Student: The target is a bacterial MoaD/ThiS family protein.

Target sequence: MPTVHIPALFRERCGGAAAVQVEGRTLGELLLELDRRCPGIYGLIVENGAIRPELAIAIRGEVGTYSLDEPIDPDADVAIVPAIAGGRS

Starting nanobody: QVQLQESGGGLVQPGGSLRLSCAASGFTFSDHDMYWVRQAPEKGLEWVSTIFSGGNPTYYKESVKGRFTVSRDNAKNTLYLQMNSLKPEDAAQYYCATEREDASPHLPFYRGQGTQVTVSS

This is the structural model for those sequences.
Amino acid sequence: MPTVHIPALFRERCGGAAAVQVEGRTLGELLLELDRRCPGIYGLIVENGAIRPELAIAIRGEVGTYSLDEPIDPDADVAIVPAIAGGRS
Amino acid sequence: QVQLQESGGGLVQPGGSLRLSCAASGFTFSDHDMYWVRQAPEKGLEWVSTIFSGGNPTYYKESVKGRFTVSRDNAKNTLYLQMNSLKPEDAAQYYCATEREDASPHLPFYRGQGTQVTVSS
């Protein structure tokens, strides 16, 4: 089961949890399942079918621009981080 | 009042090491994720490293992985960046920064005045 690391900005929505384990075979599915545990978090992360430009995703420690169709391995570590230095242009 | 003050910069030769510190006050440091960013002359602001509020996980820009180590001491309200195997391309003004507030649709990005790292032979 993938682990999602929750940035401090969004932890309130997850009852203060810094990490949550949720199911999902793609990034999009994972984030939808995350919303069930953390109400409202999906809209904070996704806009117009893509990760919001203010955020970046790390998958297995690799920070980058990922689509919602990105495959997620069953034991992957996923993190949501602010793109504080404009990681996306 | 949020304050971030970086220190520990200086002049080093290629292959040298520096340890940067960032003293934080005016907020609950242990509740915030922290970041190192840098800016070289004629370049934009560049993300370097992220550390979550509990001290892990940590993330690094690819070009600094294995050479830089971010850490924090939440009891001392201090963020650190250990920089090893420094290269000329690492020369920049280094800033510590903290994340946006969750309750604001337009969150401010806080950073200090920075500390200069110069790498030259």
């Amino acid at each position: 089961m993938p682990t999602v690391h929750i940035p401090a900005l969004f932890r309130e929505r997850c009852g203060g949890a810094a990490a949550v384990q949720v199911e999902g075979r793609t990034l999009g599915e994972l984030l939808l399942e995350l919303d069930r545990r953390c109400p409202g978090i999906y809209g904070l992360i996704v806009e117009n079918g893509a990760i919001r430009p203010e955020l970046a995703i790390a998958i297995r420690g690799e920070v980058g621009t990922y689509s919602l169709d990105e495959p997620i391995d069953p034991d992957a570590d996923v993190a949501i981080v602010p793109a504080i230095a404009g990681g996306r242009s | 009042q949020v304050q971030l003050q970086e220190s520990g910069g200086g002049l080093v030769q290629p292959g040298g090491s520096l340890r940067l510190s960032c003293a934080a006050s005016g907020f609950t440091f242990s509740d915030h994720d922290m970041y190192w960013v840098r800016q070289a002359p004629e370049k934009g602001l560049e993300w370097v490293s992220t550390i979550f509020s509990g001290g892990n996980p940590t993330y690094y820009k690819e070009s600094v992985k294995g050479r830089f180590t971010v850490s924090r001491d939440n009891a001392k309200n201090t963020l650190y960046l250990q920089m090893n195997s420094l290269k000329p391309e690492d020369a920049a003004q280094y800033y510590c920064a903290t994340e946006r507030e969750d309750a604001s649709p337009h969150l401010p990005f806080y950073r200090g005045q920075g500390t200069q790292v110069t790498v030259s032979s």

Tutor: Every structure and binding effect we discuss is predicted, and none is measured.

Student: What does F109W do in the binder's CDR3?

Tutor: Predicted affinity is about the same. F109 rests against target I84, whereas tryptophan meets target P82 and forms a backbone hydrogen bond with target R88. The exchange seems even, and the starting design remains the current lead.

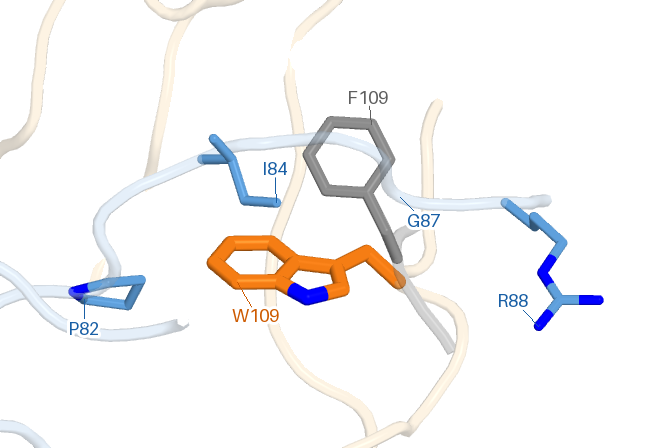
F109W beside target P82, I84, G87 and R88, with the old side chain gray, the new one orange and target residues blue. Each close-up shows one of several predicted models, with close polar atoms joined by dashes; the text goes by what most predictions agree on, which may be fewer bonds.

Student: What about P57V+E99M, in CDR2 and CDR3?

Tutor: That variant comes out behind in the prediction. Valine keeps proline's contact with target H5, while residue 99 moves from target L9 to P82. These contacts don't explain the drop, and neither edit can be blamed alone.

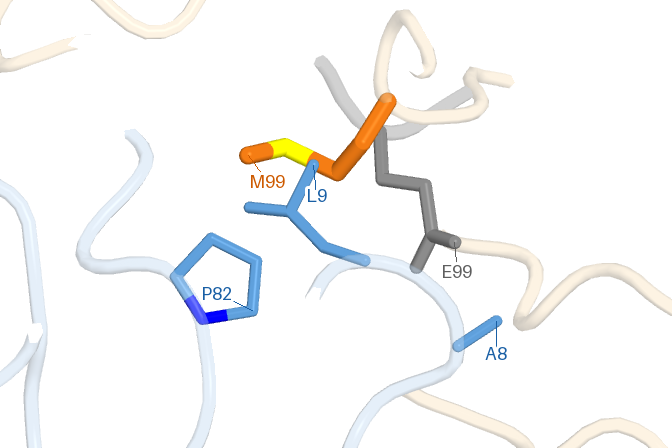
E99M with target A8, L9 and P82.

Student: And P57T by itself?

Tutor: Predicted affinity is far lower. P57 lies against target H5, but with threonine the binder has no reliable placement. Proline restricts the backbone, so it may hold CDR2 in shape, which would also fit the previous variant.

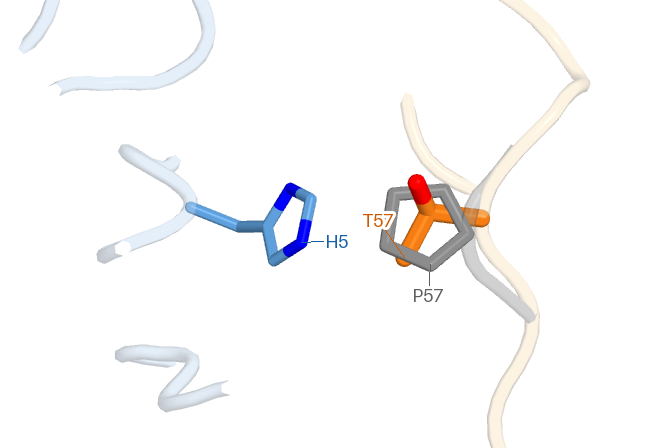
P57T, laid onto the earlier design's pose, near target H5.

Student: Does reversing a CDR3 charge with D102R matter?

Tutor: It comes out level in the prediction. D102 only grazes target L9, and arginine finds no lasting partner, so this charge seems to matter little here.

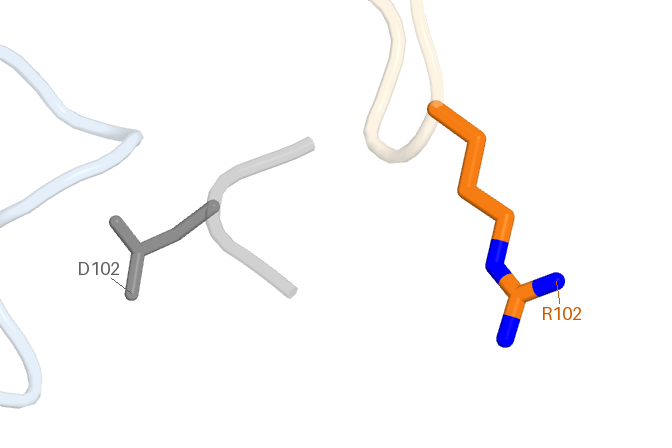
D102R, with the old binder laid onto the new pose and no target residue near enough to draw.

Student: And the opposite reversal nearby, R100E?

Tutor: Predicted binding is essentially unchanged. R100 brushes target L9 and glutamate makes no consistent contact, suggesting another peripheral position. Neither reversal is kept.

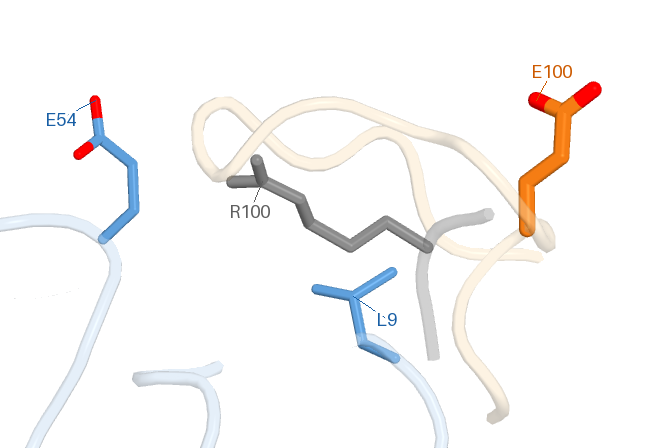
R100E with target L9 and E54.

Student: What happens with F109A?

Tutor: It is predicted to weaken binding. Alanine loses the ring's contact with target I84, and a new contact between binder P105 and target F10 apparently doesn't compensate. Since tryptophan is tolerated, position 109 seems to need a large nonpolar surface.

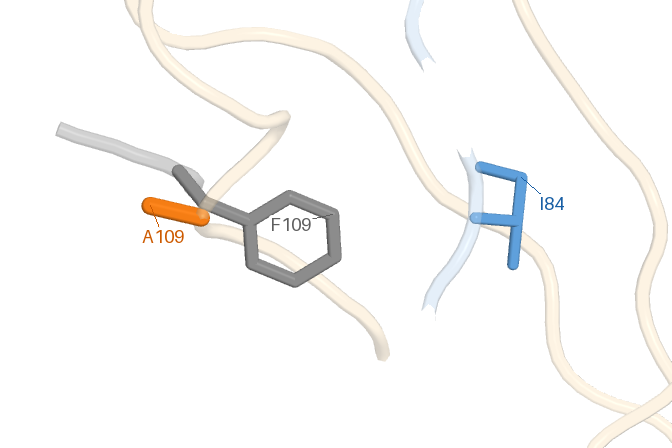
F109A with target I84.

Student: How does D33E fare in CDR1?

Tutor: It is far less likely to bind, by the model. D33 forms a hydrogen bond to the backbone of target A8 and a salt bridge with target R11. Glutamate keeps the charge, yet no dependable complex emerges. Its extra carbon may push the carboxylate beyond where it fits.

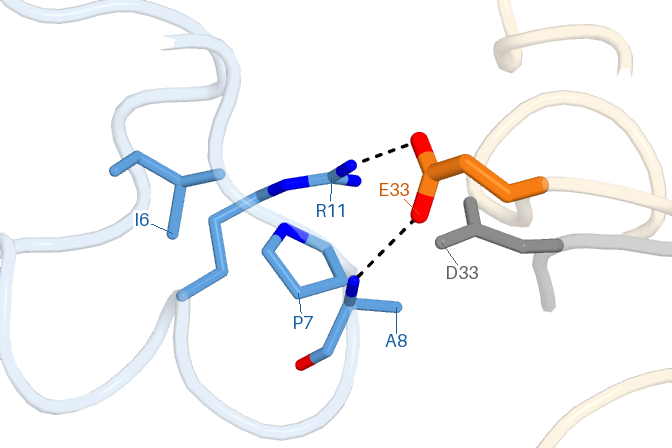
D33E with target I6, P7, A8 and R11.

Student: What about S53Y in CDR2?

Tutor: It falls far behind in the prediction. Serine's small hydroxyl hydrogen-bonds to target R11, while the tyrosine variant cannot be placed with confidence. Tyrosine carries its hydroxyl on a bulky ring, probably too far out for this spot.

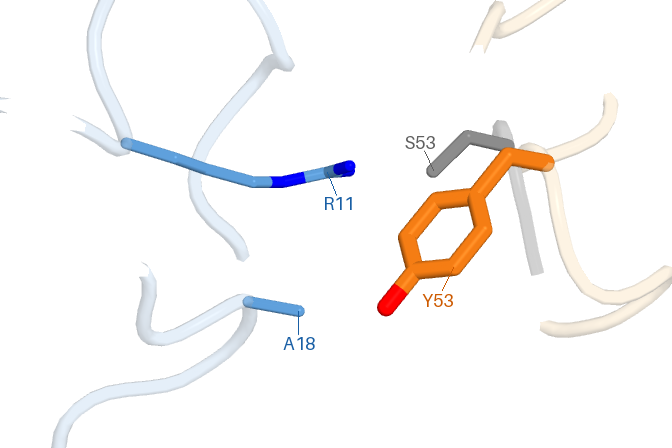
S53Y with target R11 and A18.

Student: And next door, F52E?

Tutor: Predicted affinity drops sharply. F52 covers target H5, P7 and V81, and with glutamate the binding arrangement becomes uncertain. Burying a charge against that largely nonpolar patch is likely to be costly.

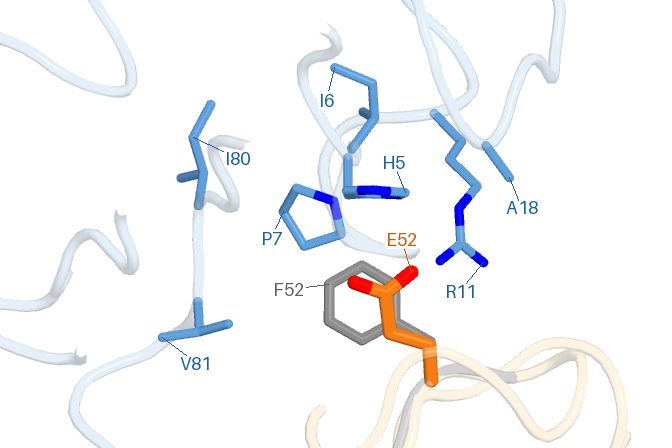
F52E, laid onto the earlier design's pose, with target residues including H5, P7 and V81.

Student: What does D33I+T50V do?

Tutor: The pair is predicted to weaken binding greatly, leaving no convincing pose. Isoleucine cannot reproduce D33's polar bonds to target A8 and R11. Valine removes the hydroxyl of CDR2's T50, which only skims target V81. D33E makes position 33 a plausible cause, but this variant doesn't separate the edits.

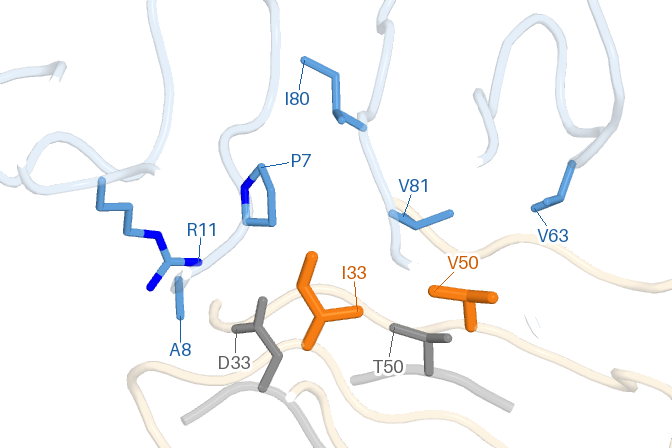
D33I+T50V with target P7, A8, R11, V63, I80 and V81.

Student: How about E99I in CDR3?

Tutor: It comes out ahead in the prediction and becomes the current lead. Glutamate sits against target L9, whereas isoleucine meets target P82 and I84. A branched hydrocarbon plausibly suits these nonpolar neighbours better than a charge does. Methionine is nonpolar too, but its effect in the earlier variant is entangled with P57V.

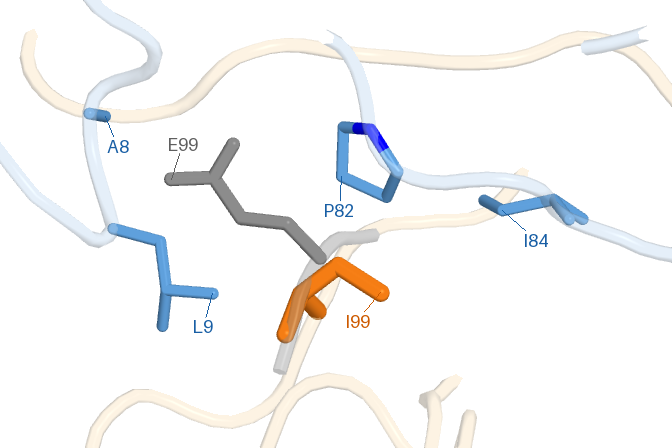
E99I with target A8, L9, P82 and I84.

Student: With I99 in place, what does Y35W do in CDR1?

Tutor: Predicted affinity is higher, so this edit is carried forward too. Tryptophan retains tyrosine's contacts with target P82 and I84 and adds a hydrogen bond to the P82 backbone, which may explain the gain. In the framework, binder K65 gains a salt bridge with target E62, although the binder's own E62 also comes near that negative charge.

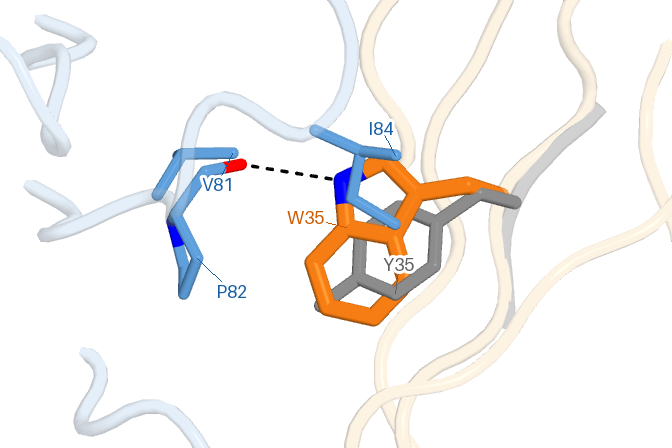
Y35W with target V81, P82 and I84.

Student: What follows from W35M+H106R?

Tutor: This variant is more likely to bind, by the model, and becomes the current lead. Methionine gives up the hydrogen bond but touches target A83 as well as P82 and I84, perhaps because a flexible chain follows that loop closely. In CDR3, H106 has no stable contact, while arginine just reaches target R52 and E54.

Elsewhere, binder D33 settles against target P7 and P82, and framework L45 gains a backbone hydrogen bond with target G87. The binder loses D33's salt bridge to target R11, P57's contact with target H5 and Y59's with target G61. With so much rearranged, the credit belongs to the pair.

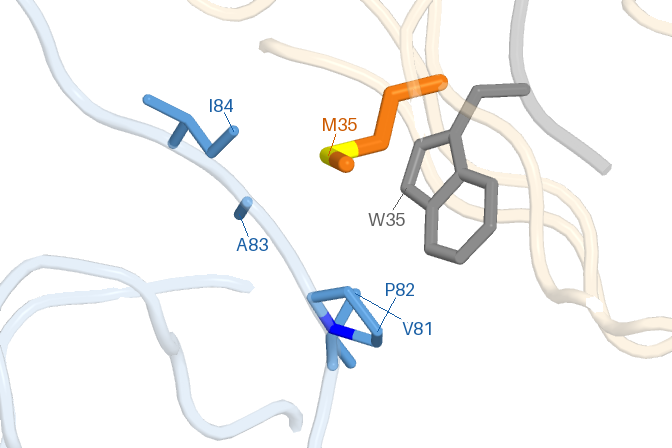
W35M with target V81, P82, A83 and I84.

Student: How does F52M+L107N compare with that lead?

Tutor: It comes out far behind in the prediction. In the current lead, F52 touches target H5, P7 and P82, and methionine keeps only P82. CDR3's L107 lies against target E54 and L55, while asparagine holds neither. Binder I99 picks up target E54, but the hydrogen bonds from binder L45 to target G87 and binder P105 to target R52 disappear. Both edits remove packing, so either could contribute.

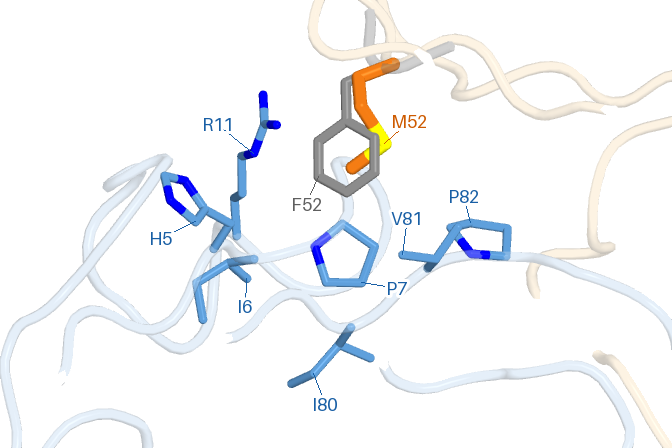
F52M with target residues including H5, P7 and P82.

Student: What about T50W?

Tutor: Predicted affinity is much lower. T50 now sits against target V81 and hydrogen-bonds to the backbone of target P82. Tryptophan touches both but loses that bond, and the binder shifts, probably to accommodate the ring. Binder M35 loses target P82 and A83, and binder D33 loses P82. D33 regains its salt bridge with target R11, and binder W47 and F52 gain target I84 and I6 respectively, apparently without making up the loss.

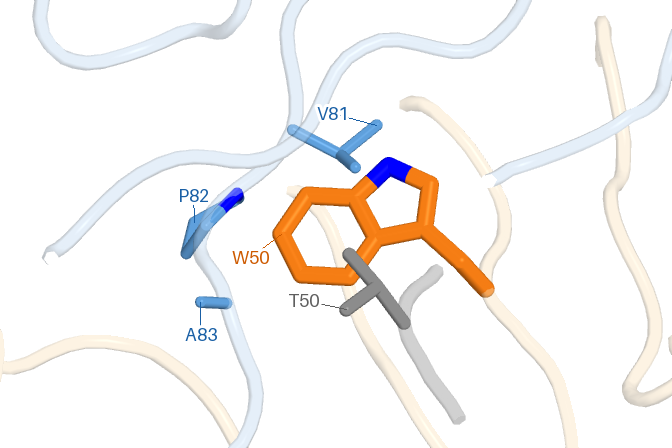
T50W with target V81, P82 and A83.

Student: And F52L?

Tutor: It is predicted to weaken binding. Where phenylalanine sits firmly on target H5, P7 and P82, leucine makes only glancing contact with these and with target R11 and I80. Binder S53 gains a backbone hydrogen bond to target R11 and binder R106 a salt bridge with target E47, but binder L45 loses its bond to target G87. Being nonpolar seems insufficient here without the broad, flat ring.

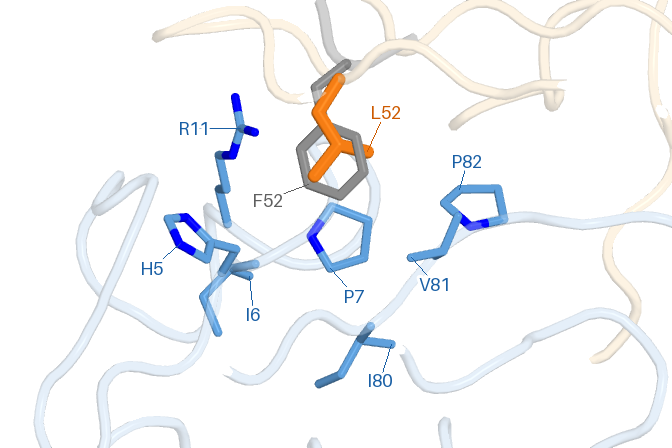
F52L with target residues including H5, P7, R11, I80 and P82.

Student: Which design ranks highest overall?

Tutor: The one carrying Y35M+E99I+H106R relative to the start. It comes out far ahead of the starting design in the prediction, with a confidently modelled interface.

Its sequence: QVQLQESGGGLVQPGGSLRLSCAASGFTFSDHDMMWVRQAPEKGLEWVSTIFSGGNPTYYKESVKGRFTVSRDNAKNTLYLQMNSLKPEDAAQYYCATIREDASPRLPFYRGQGTQVTVSS

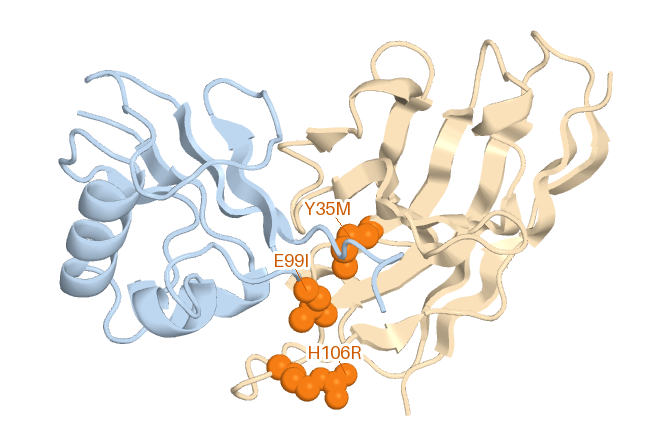
The final complex, with the target pale blue, the binder pale orange and side chains that differ from the start as orange spheres.

Student: So what does this target want from a binder?

Tutor: The predictions favor close, mostly nonpolar packing along target V81 to I84 and around target P7 and L9. On the binder, that means isoleucine at 99, phenylalanine at 52 and a large aromatic at 109. At 35 they prefer tryptophan to tyrosine, and methionine further still when paired with R106. Binder W47, Y59 and L107 extend the packing, though none is varied alone.

They also favor short polar side chains on the binder: D33 for the backbone of target A8, T50 for the backbone of target P82, and S53 for target R11. Proline is preferred at 57, possibly for loop shape, while charge reversals at 100 and 102 make little difference in the starting design. The predictions argue against lengthening D33, adding bulky rings at 50 or 53, putting a negative charge at 52, or removing the rings at 52 and 109.